User: The target is a DUF1476 domain-containing protein from Pseudomonadota, and the starting binder is a nanobody. Everything here is computed, not measured: the structures are modelled, and the outcomes come from a model's score for the interface.

Target sequence: MGRLFEDRERAEELLFARSEEARFLAHCNALRKLAAYAGERRGLDMQATETYAETLISLSVEGHRDAELLEQVRADIAARNDTIDASEMTAVFGRCLASAAEEMRATR
Starting nanobody, numbered straight along the chain: QVQLVESGGGVVQPGRSLRLSCAASGSFSSIPWMGWYRQAPGKQRELVASISSSGGHINYADSVKGRFTISRDNSKNTMYLQMNSLKPEDTAVYYCYAIALVPVVSGGEILELYWGQGTQVTVSS

Predicted complex (target, then binder):
Amino acid sequence: MGRLFEDRERAEELLFARSEEARFLAHCNALRKLAAYAGERRGLDMQATETYAETLISLSVEGHRDAELLEQVRADIAARNDTIDASEMTAVFGRCLASAAEEMRATR
Amino acid sequence: QVQLVESGGGVVQPGRSLRLSCAASGSFSSIPWMGWYRQAPGKQRELVASISSSGGHINYADSVKGRFTISRDNSKNTMYLQMNSLKPEDTAVYYCYAIALVPVVSGGEILELYWGQGTQVTVSS
């Protein structure tokens, strides 16, 4: 596959890429779970919940931080006259992250 | 499993255009996201463009905005990257990726990441 320098550089890039991929994928799966939680509280059907998940993931890809995403989710829940405080929202997301990590470990 | 097959790479002069295609096949419930990464020699892999299944969420790297257009045809499970006004700094291996919803043994579904083999794009005078 080419010269030794090219092989070493490719190996380093592959290791870095796999680490970032795993974090990105875990985060995407966690956001999907967060959208499902919010969808249930907001009375969304399955299709609307999937669209909401895509929205949260796209905001994350666009550079929004988790705190901003959680505040958006809280606002969306509040628009349905159902409230969740910031600490509870953070705890929910923590469970989404843990659940996503467990699922990914089980499929790998 | 999901397979991604890329096509459309090549060698072109600066200012010209290329169109990349990426066709997905295999076992999946849906493909919520597809996109392109590229990697130039000696550089980190970078996102070029991404698109959601609905087409409502499209992202571009700043370096390609206004020159590249991503689209997808869900009936063919195929994504396209139209690359106009190509520059030497666009020279890279372009990888398509897909985030697909696939079944797991436990009876649920999970998002998984799949990559194509990569296609070389070379822009030189």

User: Take Ile110→Thr, a single substitution in CDR3. How does that mutant fare?

Reply: It is predicted to be deleterious, so the start remains the incumbent. Ile110 packs against the target's Asn29, Glu103 and Met104. The model cannot place the mutant reliably, so Thr110's contacts are unknown. Threonine is smaller and more polar, which probably suits the neighbourhood of Met104 less well.

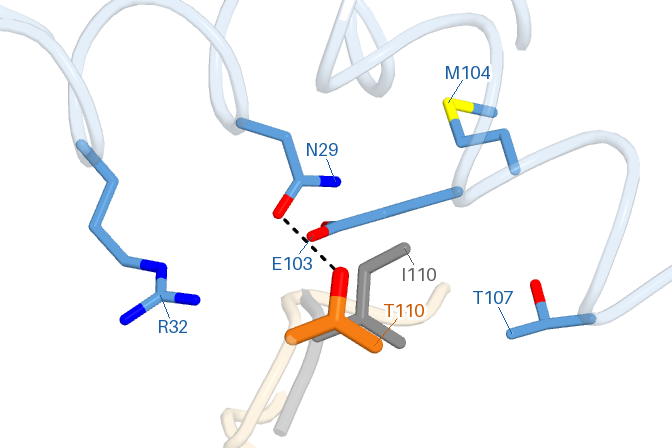
Ile110→Thr in close-up, with the old side chain gray, the new one orange and the target's Asn29, Glu103 and Met104 among the residues in blue. Only one of the repeated predictions is pictured each time, with dashes for its possible hydrogen bonds; a bond that most other predictions lack is treated as absent in the text.

User: And Leu101→Trp together with Ile110→Ser, both in CDR3?

Reply: This pair is predicted to be strongly deleterious, and the incumbent stays. Leu101 packs on the target's Arg32, and Ile110 sits against Asn29, Glu103 and Met104. No trustworthy placement exists for the mutant. Serine's small polar side chain may give up much of isoleucine's packing, but the pair cannot show how much the tryptophan matters.

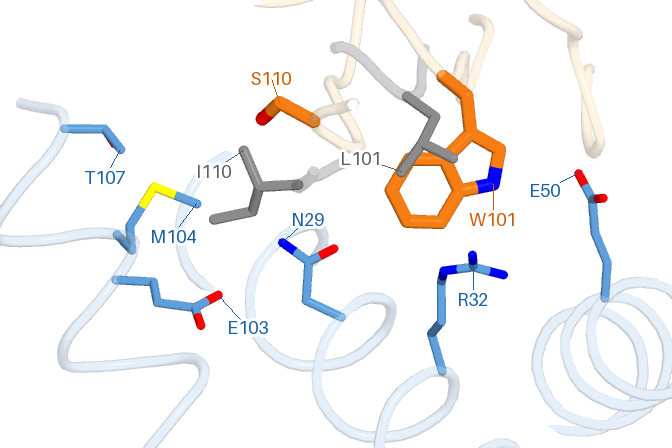
Leu101→Trp and Ile110→Ser, shown with target residues including Arg32, Glu103 and Met104.

User: What about Pro32→Tyr in CDR1, Ser53→Asn in CDR2 and Leu101→Tyr in CDR3?

Reply: The triple mutant is predicted to be strongly deleterious and is dropped. In the incumbent, Pro32 only grazes the target's Glu54, Ser53 hydrogen-bonds to that same glutamate, and Leu101 packs on Arg32. The mutant's pose is too uncertain to read, so the contacts do not reveal which substitution does the harm.

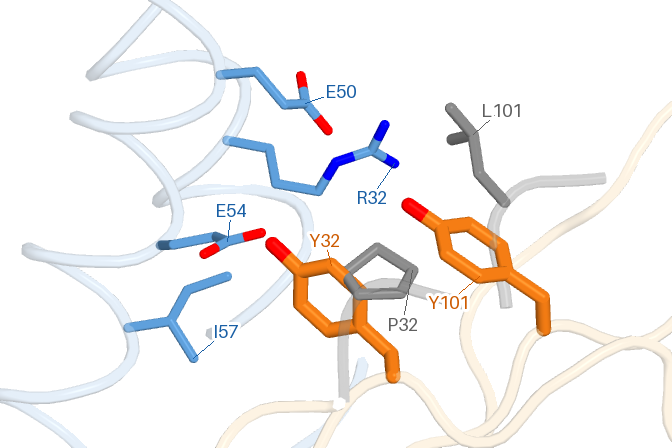
Pro32→Tyr and Leu101→Tyr, with the target's Arg32, Glu50, Glu54 and Ile57.

User: Next, Trp33→Tyr in CDR1 with Ser52→Ala in CDR2?

Reply: That combination is predicted to be neutral, so the incumbent is kept. Tyr33 still packs on the target's Ser58, as Trp33 does. Residue 52 is marginal either way: serine lightly touches Glu54, and alanine lightly touches Glu54 and Ser58. The binder shifts somewhat in the model, yet one aromatic side chain seems able to stand in for the other.

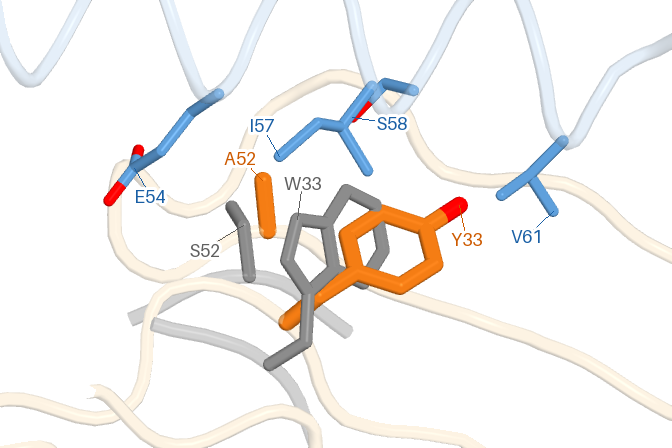
Trp33→Tyr and Ser52→Ala near the target's Glu54, Ile57, Ser58 and Val61.

User: Consider Ser53→Thr in CDR2 with Leu111→Glu and Leu113→Gly in CDR3.

Reply: Predicted to be strongly deleterious; nothing is carried forward. Ser53 hydrogen-bonds to the target's Glu54. Leu111 packs on Cys28, Asn29 and Arg32, and its backbone hydrogen-bonds to Asn29. Leu113 packs on Glu21 and Leu25. The mutant has no dependable pose. One likely cost is that glycine has no side chain with which to cover Leu25, though the three changes are not separated.

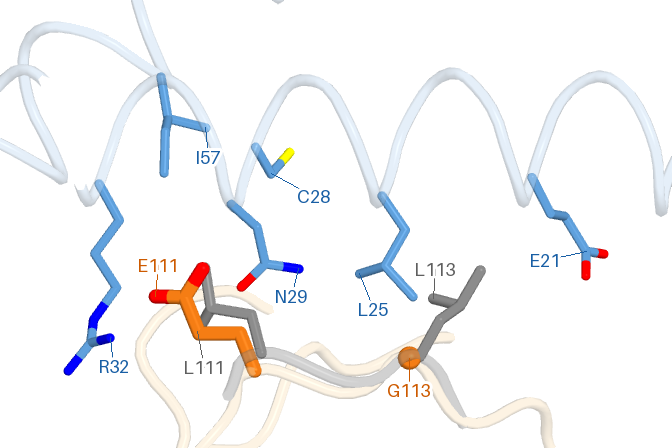
Leu111→Glu and Leu113→Gly, laid onto the earlier design's pose, with target residues including Leu25, Cys28 and Asn29.

User: How about Ser54→Thr in CDR2, Leu111→Phe and Leu113→His?

Reply: This mutant too is predicted to be strongly deleterious, leaving the incumbent in place. Ser54 makes only slight contact with the target's Glu54, whereas the two leucines hold the same contacts with Glu21, Leu25, Cys28, Asn29 and Arg32 as before. What replaces them cannot be seen with confidence. Histidine is more polar than leucine, which may suit Leu25 poorly, but the blame cannot be assigned.

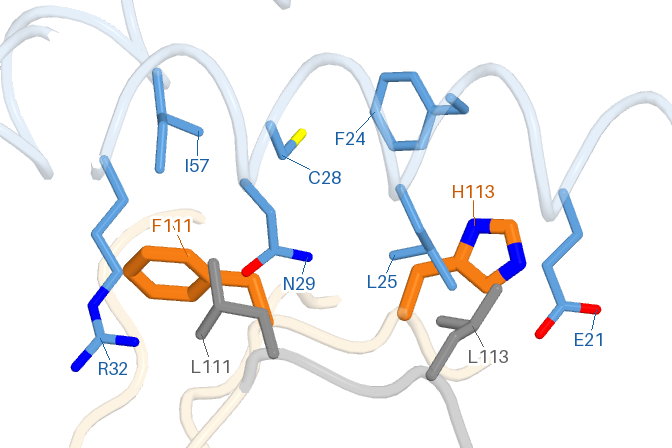
Leu111→Phe and Leu113→His, with the target's Glu21, Leu25, Cys28 and Asn29 among the residues drawn.

User: Val104→Lys, alone in CDR3?

Reply: It is predicted to be neutral, and the incumbent is retained. Val104 packs on the target's Thr107. Lys104 keeps that contact and adds a salt bridge with Glu103, as opposite charges allow, while the overall pose shifts. The new charge pair brings no predicted net gain, and the contacts do not say why.

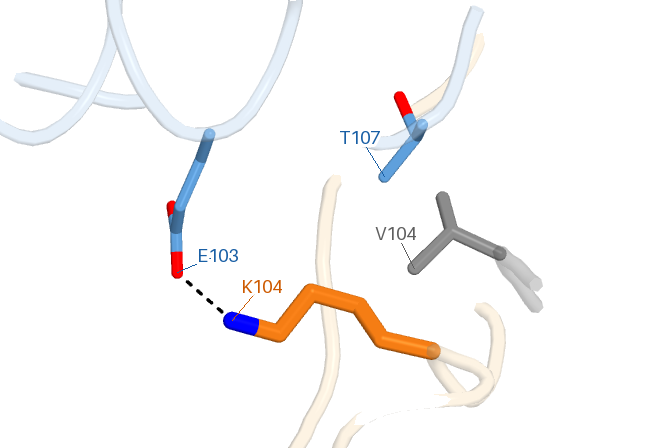
Val104→Lys beside the target's Glu103 and Thr107.

User: Ser53→Arg in CDR2 with Ile99→Leu in CDR3?

Reply: The pair is predicted to be strongly beneficial and becomes the incumbent, so Arg53 and Leu99 are carried forward. Ser53's hydrogen bond to the target's Glu54 gives way to packing and a salt bridge from Arg53. Leu99 keeps isoleucine's contact with Phe24 and also reaches Cys28. A positive charge facing Glu54 is a plausible contributor, but the two substitutions are not tested apart, and the pose moves as well.

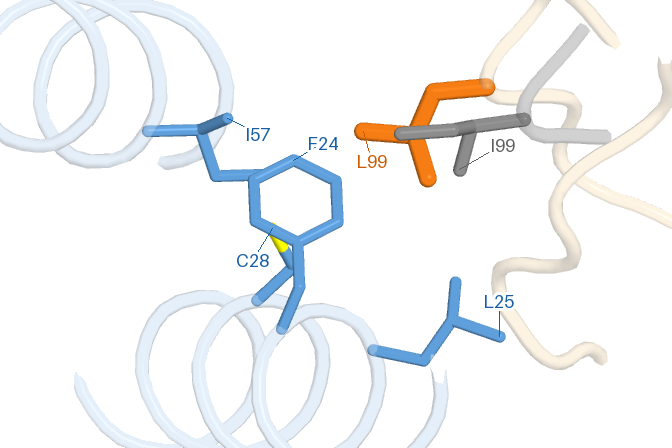
Ile99→Leu with the target's Phe24, Leu25, Cys28 and Ile57.

User: On that background, Pro32→Arg in CDR1 and Leu113→Phe in CDR3?

Reply: Predicted to be neutral, so neither is adopted. Pro32 now packs on the target's Glu54, but Arg32 only brushes Glu50 and Glu54. Phe113 keeps leucine's contacts with Glu21 and Leu25 and adds Phe24. Elsewhere, Trp33 and His57 gain packing on Glu54, while Arg53 loses its salt bridge there and His57 its hydrogen bond to Glu62. These gains and losses may roughly cancel.

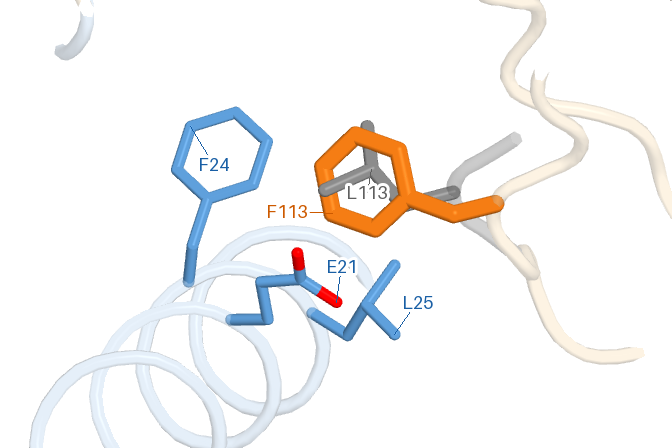
Leu113→Phe against the target's Glu21, Phe24 and Leu25.

User: Arg53→Ala with Asn59→Asp, both in CDR2?

Reply: Predicted to be strongly deleterious; the incumbent holds. Arg53 pairs with the target's Glu54, and Asn59 lightly touches Val61 and Glu62. The mutant cannot be placed with confidence. Removing a positive charge and adding a negative one beside these glutamates is probably unfavourable, but the two effects are not isolated.

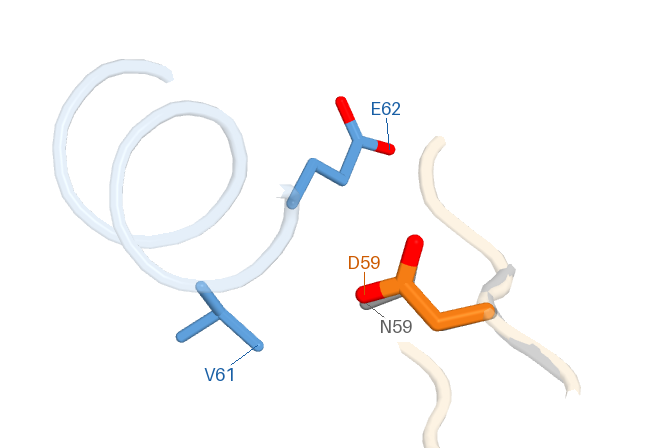
Asn59→Asp, laid onto the earlier design's pose, near the target's Val61 and Glu62.

User: Trp33→Lys in CDR1, with Leu101→Asp and Ile110→Asn in CDR3?

Reply: This triple is predicted to be strongly deleterious and goes no further. Trp33 packs on the target's Ser58 and Val61, Leu101 on Arg32, and Ile110 on Asn29, Glu103 and Met104. The replacements have no reliable modelled contacts. Exchanging three hydrophobic side chains for charged or polar ones likely weakens the packing, with no way to rank the three.

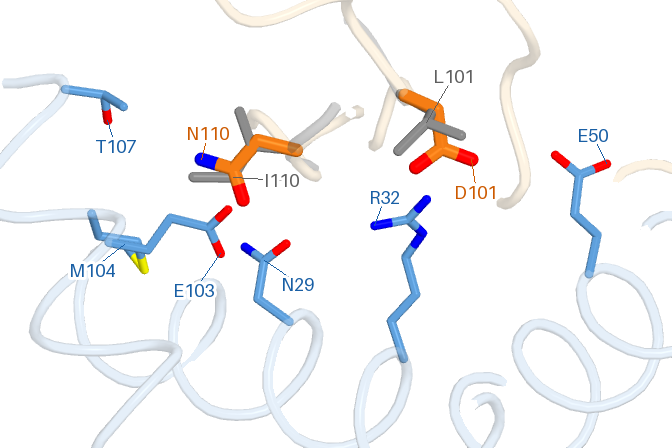
Leu101→Asp and Ile110→Asn, laid onto the earlier design's pose, with the target's Asn29, Arg32, Glu103 and Met104 among those drawn.

User: Leu113→Ala by itself?

Reply: It is predicted to be strongly deleterious, and here a single substitution carries the whole effect. Leu113 packs on the target's Glu21 and Leu25. The mutant's own pose is unclear, but alanine is much smaller and presumably fills less of the space beside Leu25. The incumbent keeps its leucine.

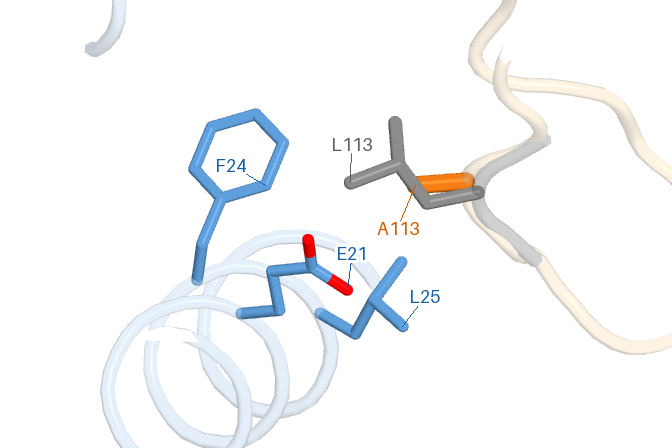
Leu113→Ala, laid onto the earlier design's pose, with the target's Glu21, Phe24 and Leu25.

User: Ile58→Thr in CDR2, plus Val104→Thr and Glu109→Gln in CDR3?

Reply: The triple is predicted to be beneficial and becomes the incumbent, adding Thr58, Thr104 and Gln109. Residue 58 barely meets the target's Glu62 before and after, and residue 104 packs on Thr107 in both forms. Gln109 keeps the backbone hydrogen bond to Arg32 but loses glutamate's salt bridge. The listed contacts therefore do not explain the gain.

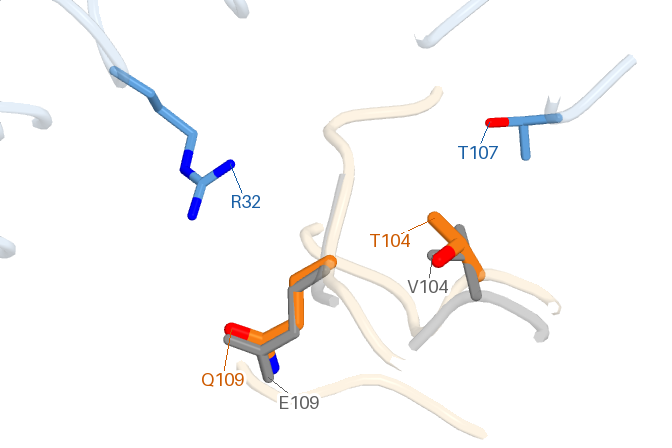
Val104→Thr and Glu109→Gln, with the target's Arg32 and Thr107.

User: Now Ile110→Val and Leu111→Phe?

Reply: Predicted to be strongly deleterious, so both are rejected. Ile110 packs on the target's Glu103 and Met104; Val110 only skims Asn29 and Glu103. Phe111 keeps every leucine contact, including the backbone hydrogen bond to Asn29, and adds Ile57. The shorter valine may cost useful packing, although the pairing leaves phenylalanine's share open.

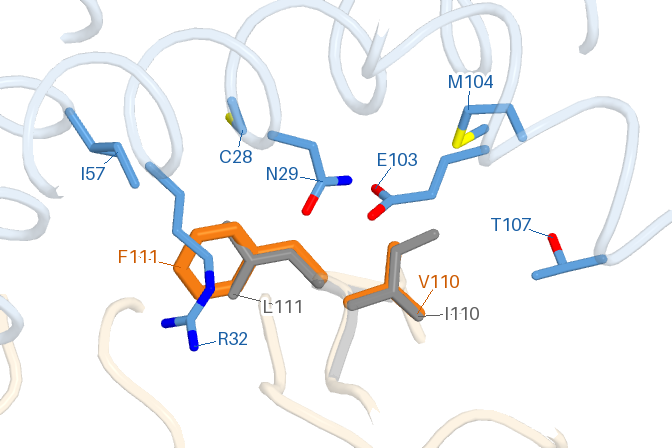
Ile110→Val and Leu111→Phe, with target residues including Cys28, Asn29, Ile57, Glu103 and Met104.

User: Trp33→Ile, alone in CDR1?

Reply: It is predicted to be beneficial, and Ile33 joins the incumbent. Trp33 hydrogen-bonds to the target's Ser58 and packs on Ser58 and Val61, while Ile33 packs on Ser58 only. Meanwhile His57 gains packing on Leu59. On paper more is lost than won, so the contacts do not account for the improvement.

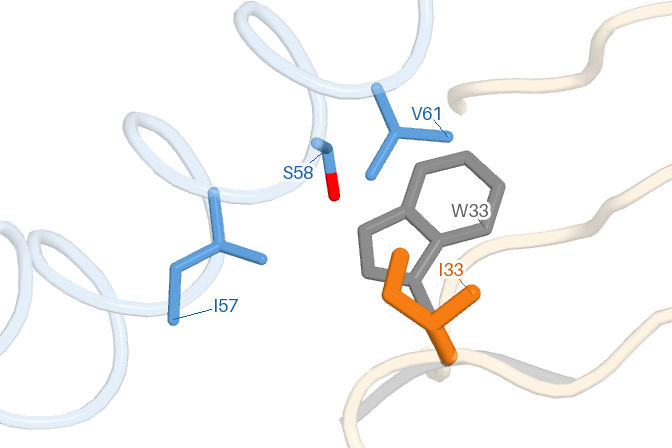
Trp33→Ile near the target's Ile57, Ser58 and Val61.

User: Arg53→Lys and His57→Asn in CDR2, with Gln109→Leu in CDR3?

Reply: The mutant is predicted to be deleterious. Arg53's salt bridge with the target's Glu54 fades to a light touch from Lys53. His57 packs on Ser58, Leu59 and Glu62 and hydrogen-bonds to Glu62; Asn57 keeps Ser58 and bonds to Thr55 instead. Leu109 makes a backbone hydrogen bond to Arg32, while Pro32 loses Glu54. Asparagine's smaller size may explain part of the lost packing, and the incumbent stands.

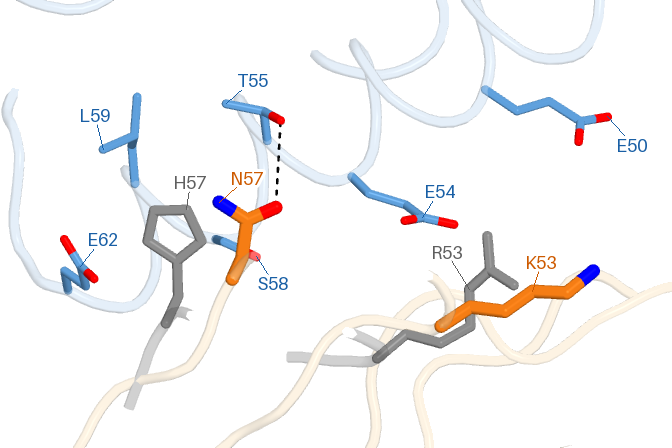
Arg53→Lys and His57→Asn, with the target's Glu54, Thr55, Ser58 and Glu62 among the residues drawn.

User: Arg53→Leu with His57→Tyr?

Reply: Also predicted to be deleterious, with no change of incumbent. Uncharged Leu53 cannot form the salt bridge and hardly meets the target's Glu54, and Pro32 loses its packing there. Tyr57 retains contact with Ser58, Leu59 and Glu62 and adds Thr55, but lacks histidine's hydrogen bond to Glu62. The lost charge pairing is a reasonable suspect, not an isolated cause.

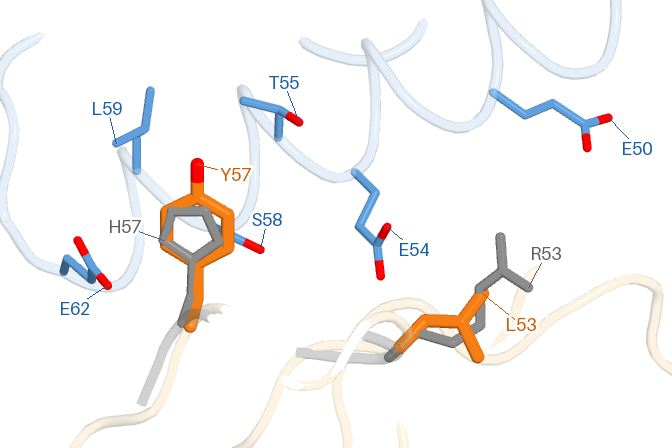
Arg53→Leu and His57→Tyr, with the target's Glu54, Thr55, Ser58, Leu59 and Glu62 among the residues drawn.

User: His57→Asn, Asn59→Ile and Ile110→Ser?

Reply: Predicted to be strongly deleterious; the incumbent survives unchanged. Asn57 keeps only the target's Ser58. Asn59's side chain hydrogen-bonds to the backbone of Val61, whereas Ile59 packs on Val61 and Glu62. Ser110 swaps packing on Glu103 and Met104 for a hydrogen bond to Asn29. Arg53 gains packing on Glu54, and Thr104 loses Thr107. Isoleucine cannot replace the hydrogen bond of Asn59, one possible cost among several.

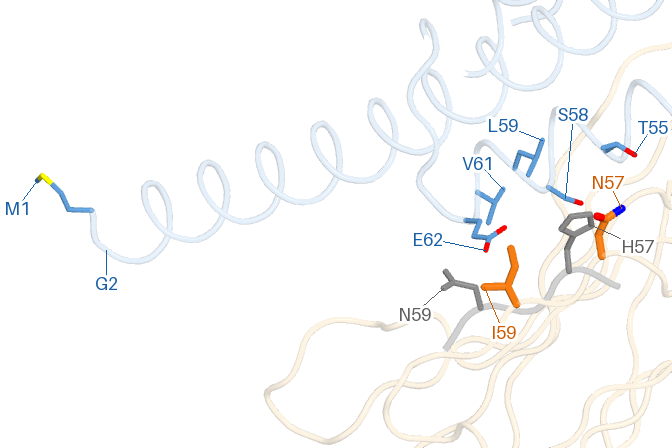
His57→Asn and Asn59→Ile, with the target's Ser58, Leu59, Val61 and Glu62 among the residues drawn.

User: Which design stands as the best overall, and what does this target want from a binder?

Reply: The best is the start plus Trp33→Ile, Ser53→Arg, Ile58→Thr, Ile99→Leu, Val104→Thr and Glu109→Gln, predicted to be strongly beneficial overall.

Final design: QVQLVESGGGVVQPGRSLRLSCAASGSFSSIPIMGWYRQAPGKQRELVASISRSGGHTNYADSVKGRFTISRDNSKNTMYLQMNSLKPEDTAVYYCYALALVPTVSGGQILELYWGQGTQVTVSS

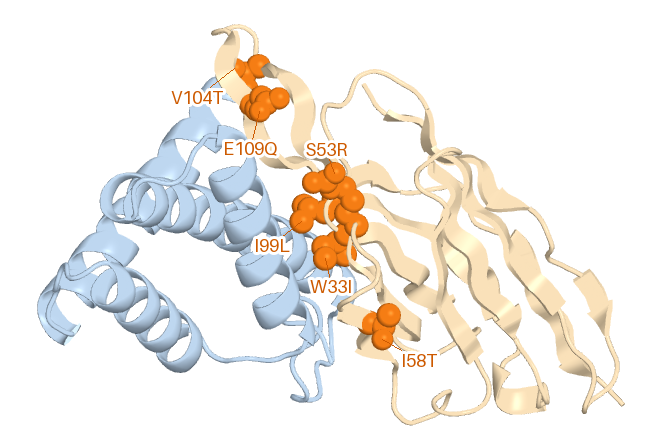
The whole final complex, with the target pale blue, the binder pale orange and the side chains that differ from the start as orange spheres.

Reply: The predictions favor a hydrophobic CDR3 against the target's helices. Position 113 wants a large hydrophobic side chain: alanine alone is strongly deleterious, while phenylalanine is tolerated alongside Arg32. Position 110 favors isoleucine near Glu103 and Met104; threonine alone is deleterious, and serine, asparagine and valine appear only in losing combinations. Leucine at 101 and 111 also looks worth keeping, though their replacements were never tested alone.

In CDR2, arginine at 53 suits acidic Glu54; alanine, lysine and leucine all accompany losses. His57 and Asn59 offer polar contacts with Glu62 and the backbone of Val61, and their replacements also fare badly, always in company. Position 33 accepts tyrosine alongside Ala52 and favors isoleucine, while position 104 is permissive.

So avoid shrinking 110 or 113, and be wary of removing the positive charge at 53 or adding a negative one at 59. Glu112, which pairs with the target's Arg108, and Trp115, which hydrogen-bonds to Glu21, are never varied, so their importance remains open.